# Designing a minibinder against UPF0225 protein EKL30_08970

Our target was the UPF0225 protein EKL30_08970, from Pseudomonadota: MQTKQDLNTCPCGGMIAGSSYAACCRPFIEGLQPAPSAEHLMRSRYTAYVMADVAYVRATWHPSTRPTDLVLESPGAPHAIRWLGLTVHSHTQLTDTQAQVMFTAKYREAGRAHRIKEHSRFVLESGQWFYVDGDVDFNQP

We started from this minibinder: MEEVRALLKRRGISNYKIREYENGSYFVIAYEGERRRLYYVSASDPELRPTSALFAVASWLFR

A model of the two together, with the target as the first chain:
């Protein structure tokens, strides 16, 4: 049985623009298959933040940099961030096991829209991509 | 907390906000000119490390 979420445009905007959640991030978030590239992983992690799926965010974070007490607010909480969209600017494969993704995420907090940009680093270990860390810049062009 | 401030002083960072995380770890928002940079400081390895913007926004920045 398809849910309403399965028919909606994926929160990440889609690897193919306009793709549904079911056709884009759901297979990775639900553990049906590993993300096949750093960009797939980055997009699925963004979608997991939108959904407050802490298990996925934790599982895809490299242990060397992962916070030990990772928690996320429910999307409906009074002071919860509302994510407004994701733009992926570039995906660069540096080696067979290292890649980088540059993106901007937009969010609303206290009635105001904000942007945050990150140049994220990813590694492939044992057939699975992991987020490592990134350089952030709040001052966007 | 004093250790985090010492790390920031060594880096020449004088304008910042520190938020404590549950296990004695910290998020730091550093204001370096017009830029805001995010760092995570682990209790077990007290170094300023760049961290996930999505995590920081979702978790601590506005609490």
């Amino acid at each position: 049985m398809q849910t309403k979420q399965d028919l909606n445009t994926c929160p990440c905007g889609g690897m193919i623009a306009g793709s549904s959640y079911a056709a884009c991030c759901r297979p990775f978030i639900e553990g049906l298959q590993p993300a096949p590239s750093a960009e797939h992983l980055m997009r699925s992690r963004y979608t997991a933040y939108v959904m407050a799926d802490v298990a996925y965010v934790r599982a895809t974070w490299h242990p060397s940099t992962r916070p030990t007490d990772l928690v996320l607010e429910s999307p409906g909480a009074p002071h919860a961030i509302r994510w407004l969209g994701l733009t992926v600017h570039s995906h660069t494969q540096l080696t067979d096991t290292q890649a980088q993704v540059m993106f901007t995420a937009k969010y609303r907090e206290a009635g105001r829209a904000h942007r945050i940009k990150e140049h994220s680093r990813f590694v492939l270990e044992s057939g699975q991509w992991f987020y490592v860390d990134g350089d952030v810049d709040f001052n966007q062009p | 907390m004093e250790e985090v401030r010492a790390l920031l002083k060594r880096r020449g960072i004088s304008n910042y906000k520190i938020r404590e995380y549950e296990n004695g770890s910290y998020f730091v928002i550093a204001y370096e000119g017009e830029r805001r940079r995010l760092y995570y400081v682990s209790a077990s390895d007290p170094e300023l490390r760049p961290t996930s913007a999505l995590f920081a926004v979702a978790s601590w920045l506005f609490r």

The structures and binding changes here were all predicted by computer, not observed experimentally.

## The binder's tail and third strand

So, the R63G variant versus the running best, our starting design: they were predicted to bind about the same. Binder Arg63 had formed a salt bridge with target Glu73, while glycine made no lasting contact, suggesting that the bridge contributed little. We kept the starting design.

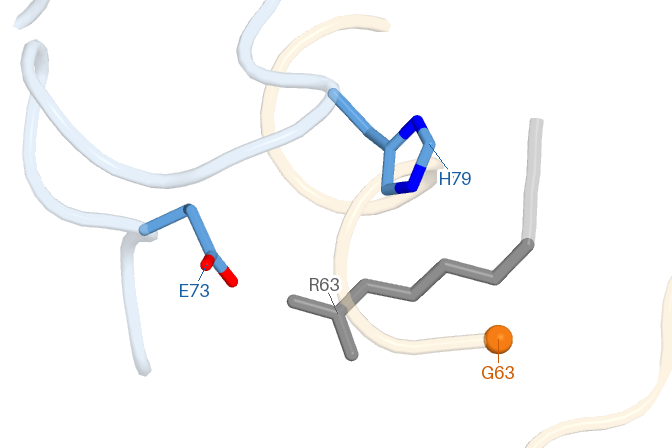
R63G near target Glu73 and His79, with the old side chain gray, the new orange and target residues blue. Only one of the repeated predictions is pictured each time, with dashes for its possible hydrogen bonds; the text counts only contacts that most of the models share.

The R37I variant's predicted affinity for the target was roughly maintained. Arginine and isoleucine alike only grazed target Val136 from the binder's third strand, so the hydrophobic side chain apparently found little to grip. Arginine stayed.

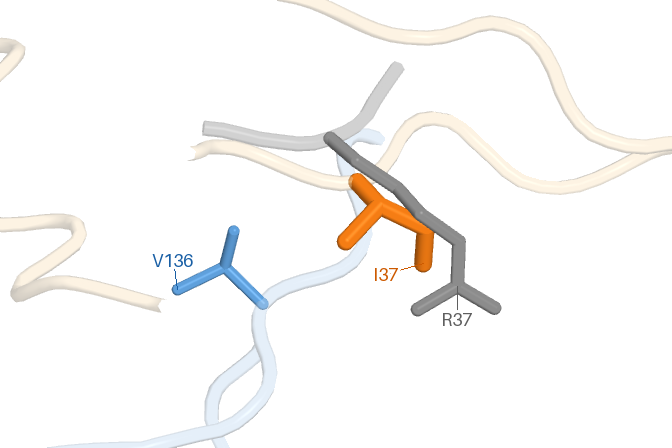
R37I beside target Val136.

A note on E34M: modelled binding stayed about level, and the replacement was dropped. Neither side chain at this binder loop position steadily touched the target, which probably explained the indifference.

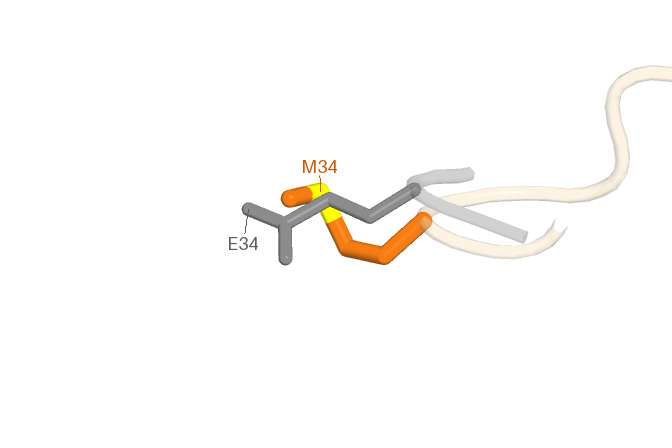
E34M, with the old binder laid onto the new pose and no target residue near enough to draw.

## The binder's second helix and its surroundings

So, E20K+P50E+V57G+F62L versus the running best: the variant was predicted to bind far more weakly. It could not be placed reliably on the target. Binder Val57 had nestled among target Ile81, Trp83, Tyr107 and Ile116, and binder Phe62 against that same Ile81. Glycine plausibly emptied this hydrophobic patch, though four simultaneous replacements prevented singling one out.

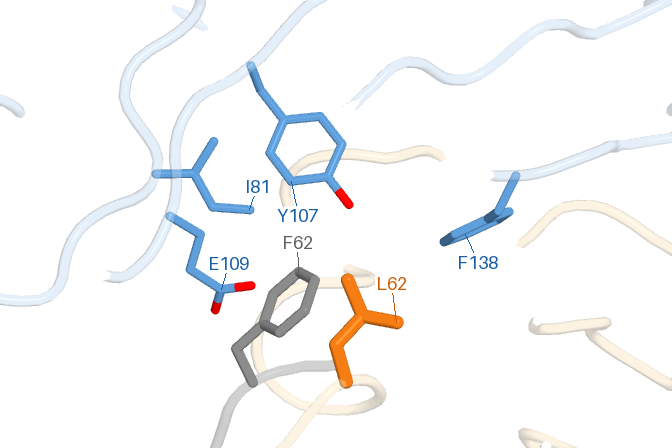
F62L with target Ile81, Tyr107, Glu109 and Phe138.

The S52L+A53K+R63S variant's computed affinity decreased sharply, and its position was uncertain. Binder Ser52 had rested against target Trp61 and Tyr131, and binder Ala53 against target Ile116, Glu118 and Val136. Larger side chains may not have fitted these spaces, although neither replacement was tested alone.

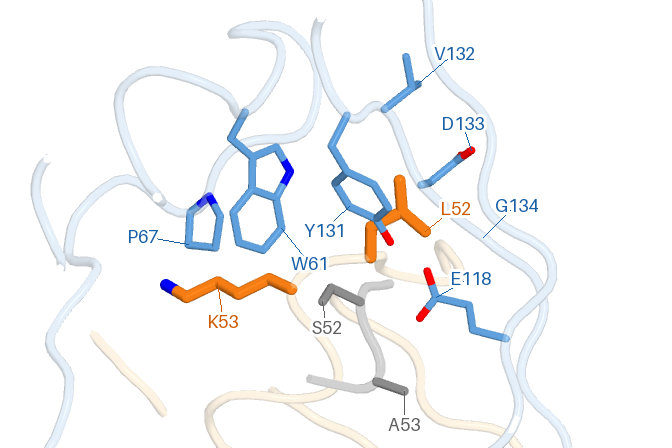
S52L+A53K laid onto the earlier design's pose, near target Trp61, Glu118 and Tyr131.

As for L38Y, predicted binding went down. Leucine on the binder's third strand had lain against target Val136 and Phe138; tyrosine gave no dependable arrangement. Perhaps its larger, hydroxyl-bearing ring fitted that greasy surface poorly.

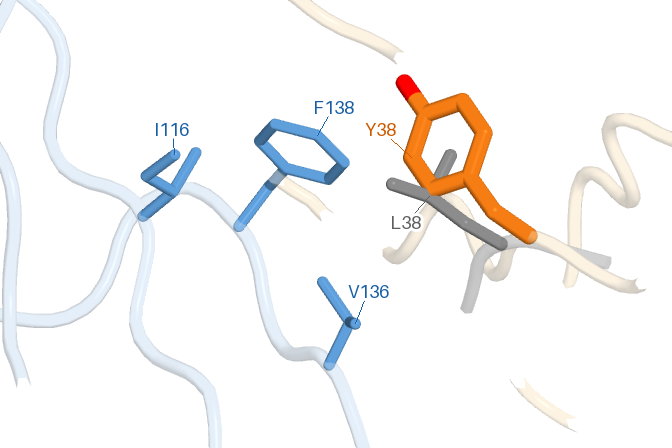
L38Y with target Ile116, Val136 and Phe138.

So, E22G+I29L+S59N versus the running best: expected binding was about equal. Binder Gly22 brushed target Asp69, binder position 29 stayed out of steady contact, and binder Asn59 skimmed target Val71, much as serine had. None of these peripheral replacements was kept.

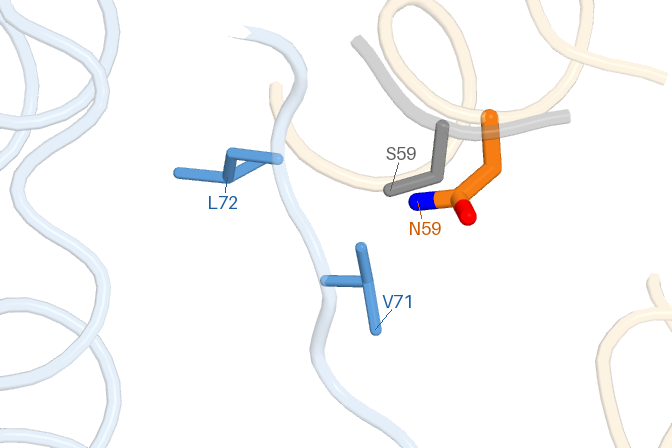
S59N beside target Val71 and Leu72.

The L54A variant's predicted affinity decreased. Leucine had reached from the binder's second helix into an aromatic pocket of target Tyr46, Tyr49, Trp83 and Phe103. With alanine, no trustworthy complex emerged; a methyl group was probably too short to fill the pocket.

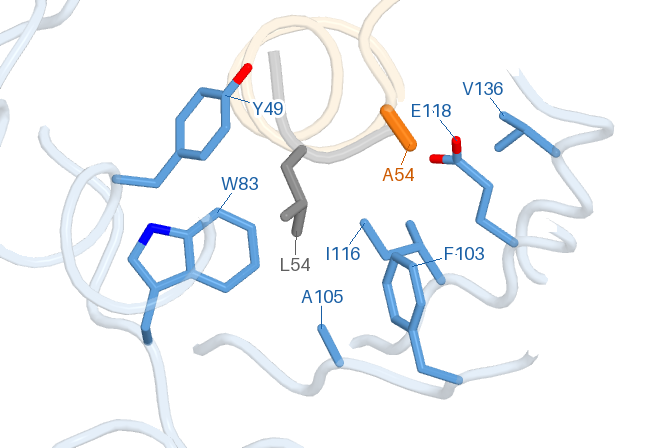
L54A with target residues including Tyr49, Trp83 and Phe103.

A note on W60H: predicted binding went up greatly. Tryptophan, just past the binder's second helix, had made no lasting contact. Histidine hydrogen-bonded to target Glu73 and Glu109 and leaned against target Ile81, while binder Phe62 gained packing with target Ile116 and Phe138. A compact, polar ring seemed well suited to these acidic neighbors. This variant became the running best.

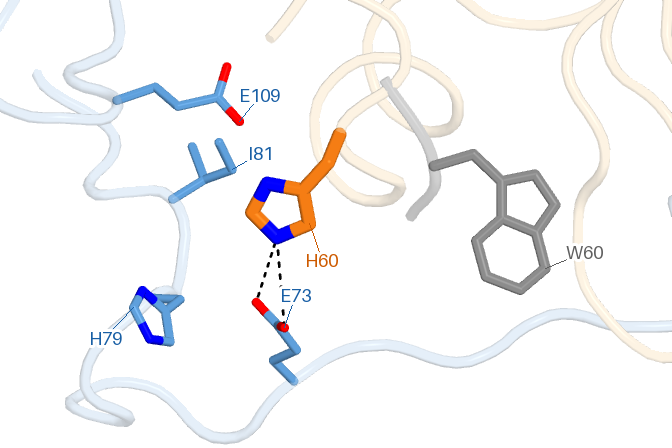
W60H among target Glu73, His79, Ile81 and Glu109.

## The rim and the hydrophobic core

So, R35Y versus the new running best: the variant was modelled to bind more weakly. In the running best, Arg35 on the binder's third strand formed a salt bridge with target Asp135. Uncharged tyrosine held no steady contact, suggesting that the charge pairing mattered.

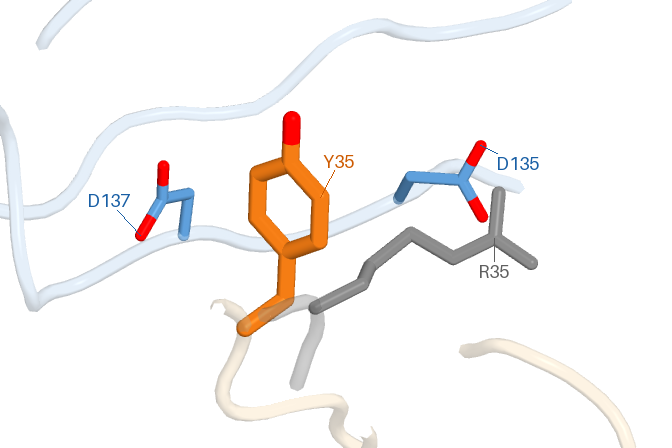
R35Y near target Asp135 and Asp137.

The R49H+P50A+V57I variant's expected affinity fell steeply. In the loop before the binder's second helix, position 49 lost its hydrogen bond to the backbone of target Ser64, and position 50 loosened against target Asp133. Binder Ile57 kept valine's partners, but binder His60 lost its bond to target Glu109. Either the loosened loop or extra bulk in the core could have been responsible.

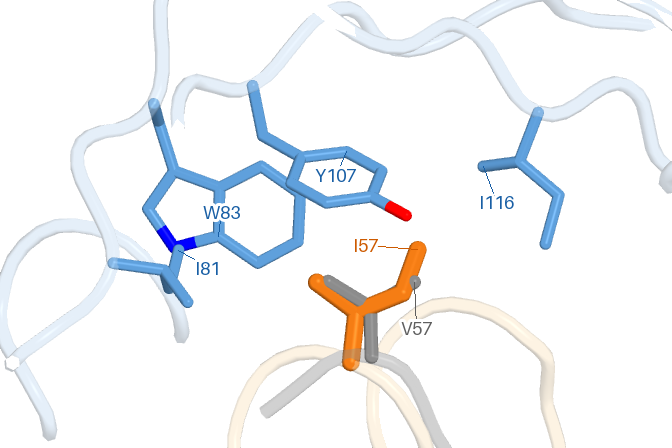
V57I among target Ile81, Trp83, Tyr107 and Ile116.

Turning to R49N+V57Y+A58V, computed binding went far down, with no reliable placement. Binder Arg49 had reached the target backbone, while binder Val57 and Ala58 had sat against the hydrophobic patch and target Tyr49, respectively. Shortening the first and enlarging the others may have combined a lost bond with crowding.

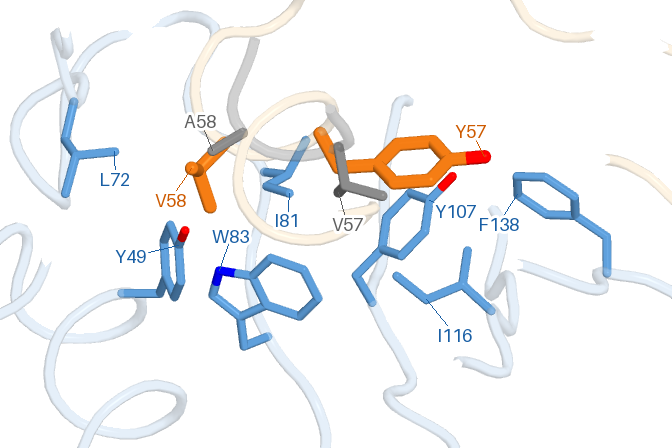
V57Y+A58V near target Tyr49, Ile81, Trp83 and Tyr107.

So, R11K+F55H+S59N versus the running best: the variant was predicted to bind more tightly, and all three replacements were carried forward. Binder His55 kept phenylalanine's contacts with target Tyr49, Trp61, Pro67 and Leu70. Binder Lys11 made no steady contact, and binder Asn59 only brushed target Val71. Elsewhere, binder Asp45 gained packing against target Thr68, and binder Arg49 moved its hydrogen bond from the backbone of target Ser64 to that of Arg66. These shifts did not reveal which replacement helped.

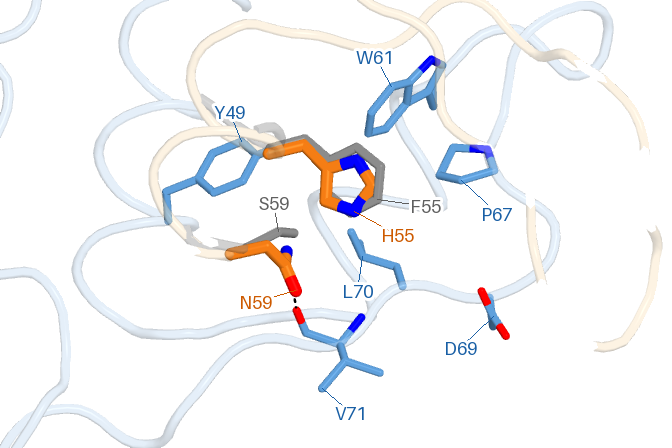
F55H+S59N with target Tyr49, Trp61, Pro67, Leu70 and Val71.

The D45E variant's modelled affinity decreased. Aspartate in this binder loop had hydrogen-bonded to target Thr68, which glutamate scarcely touched. Binder Ser42 also lost its bond to target Asp69, and binder His55 its packing against target Tyr49. With the charge unchanged, extra length was the likely problem.

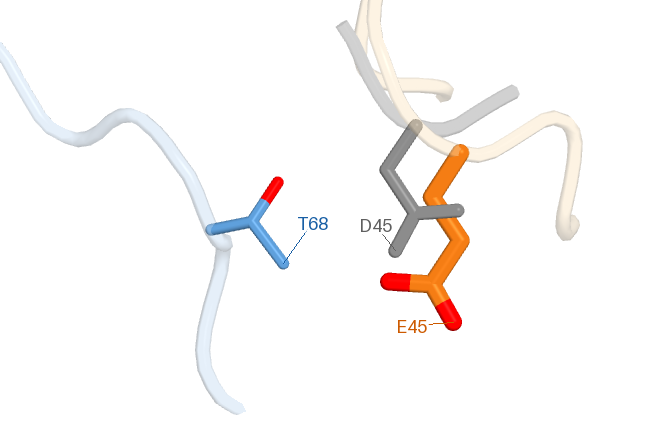
D45E beside target Thr68.

## Around target Phe138 and the binder's tail

A note on R36K+V57Y+A58V+R63D: predicted binding dropped a long way. Binder Lys36 kept the backbone pairing with target Val136 and added a salt bridge to target Asp137. However, binder Tyr57 only skimmed the patch valine had filled, Val58 made no lasting contact, and Asp63 lost arginine's contact with target Glu109. Poor core fit and charge repulsion may have outweighed the new bridge.

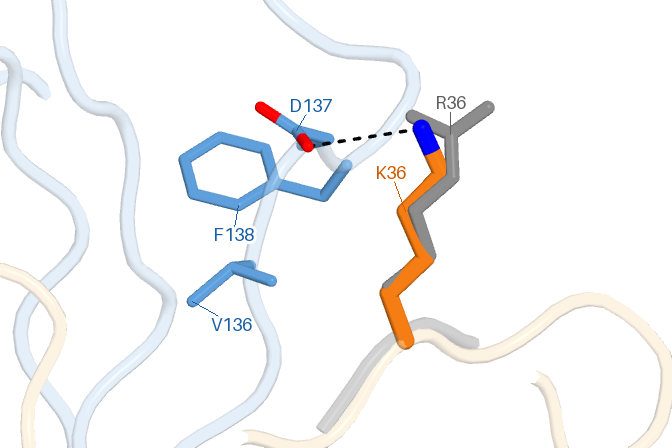
R36K with target Val136, Asp137 and Phe138.

So, S14T+I29L+L61F+R63Q versus the running best: the variant was predicted to bind more tightly, and it was kept. Binder Leu29, on the second strand, lay against target Phe138, and binder Gln63 against target Glu109, as their predecessors had. Binder positions 14 and 61 had no steady contact before or after. The contacts left this gain unexplained.

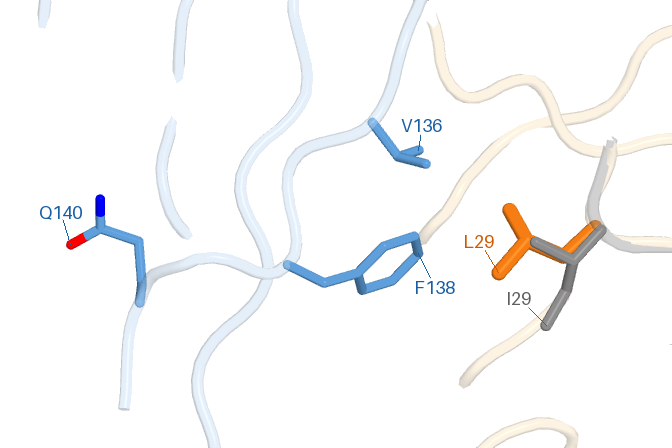
I29L near target Val136, Phe138 and Gln140.

## The interface as a whole

The best design overall carried R11K+S14T+I29L+F55H+S59N+W60H+L61F+R63Q. Its interface was modelled with confidence, and its predicted binding was far stronger than at the start.

Its sequence was: MEEVRALLKRKGITNYKIREYENGSYFVLAYEGERRRLYYVSASDPELRPTSALHAVANHFFQ

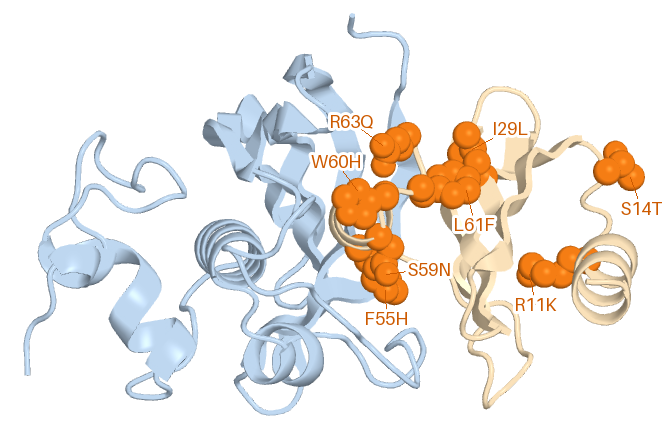
The final complex, with the target pale blue, the binder pale orange and side chains differing from the start as orange spheres.

What did this target want? At the core, the predictions favored aliphatic binder side chains: Leu54 in the aromatic pocket, Leu38 against target Val136 and probably Val57 against target Ile81 and Trp83. Small residues seemed preferable at binder positions 52 and 53, while position 55 accepted either phenylalanine or histidine.

Around the rim, they favored well-matched polar partners. The clearest was binder His60, bonded to target Glu73 and Glu109, alongside binder Arg35 opposite target Asp135 and the short binder Asp45 beside target Thr68.

The predictions argued against shrinking binder Leu54 to alanine, putting tyrosine at 35 or 38, or lengthening Asp45. Every variant that altered binder Val57 or enlarged positions 52, 53 or 58 also had much weaker predicted binding, though always in company with other replacements.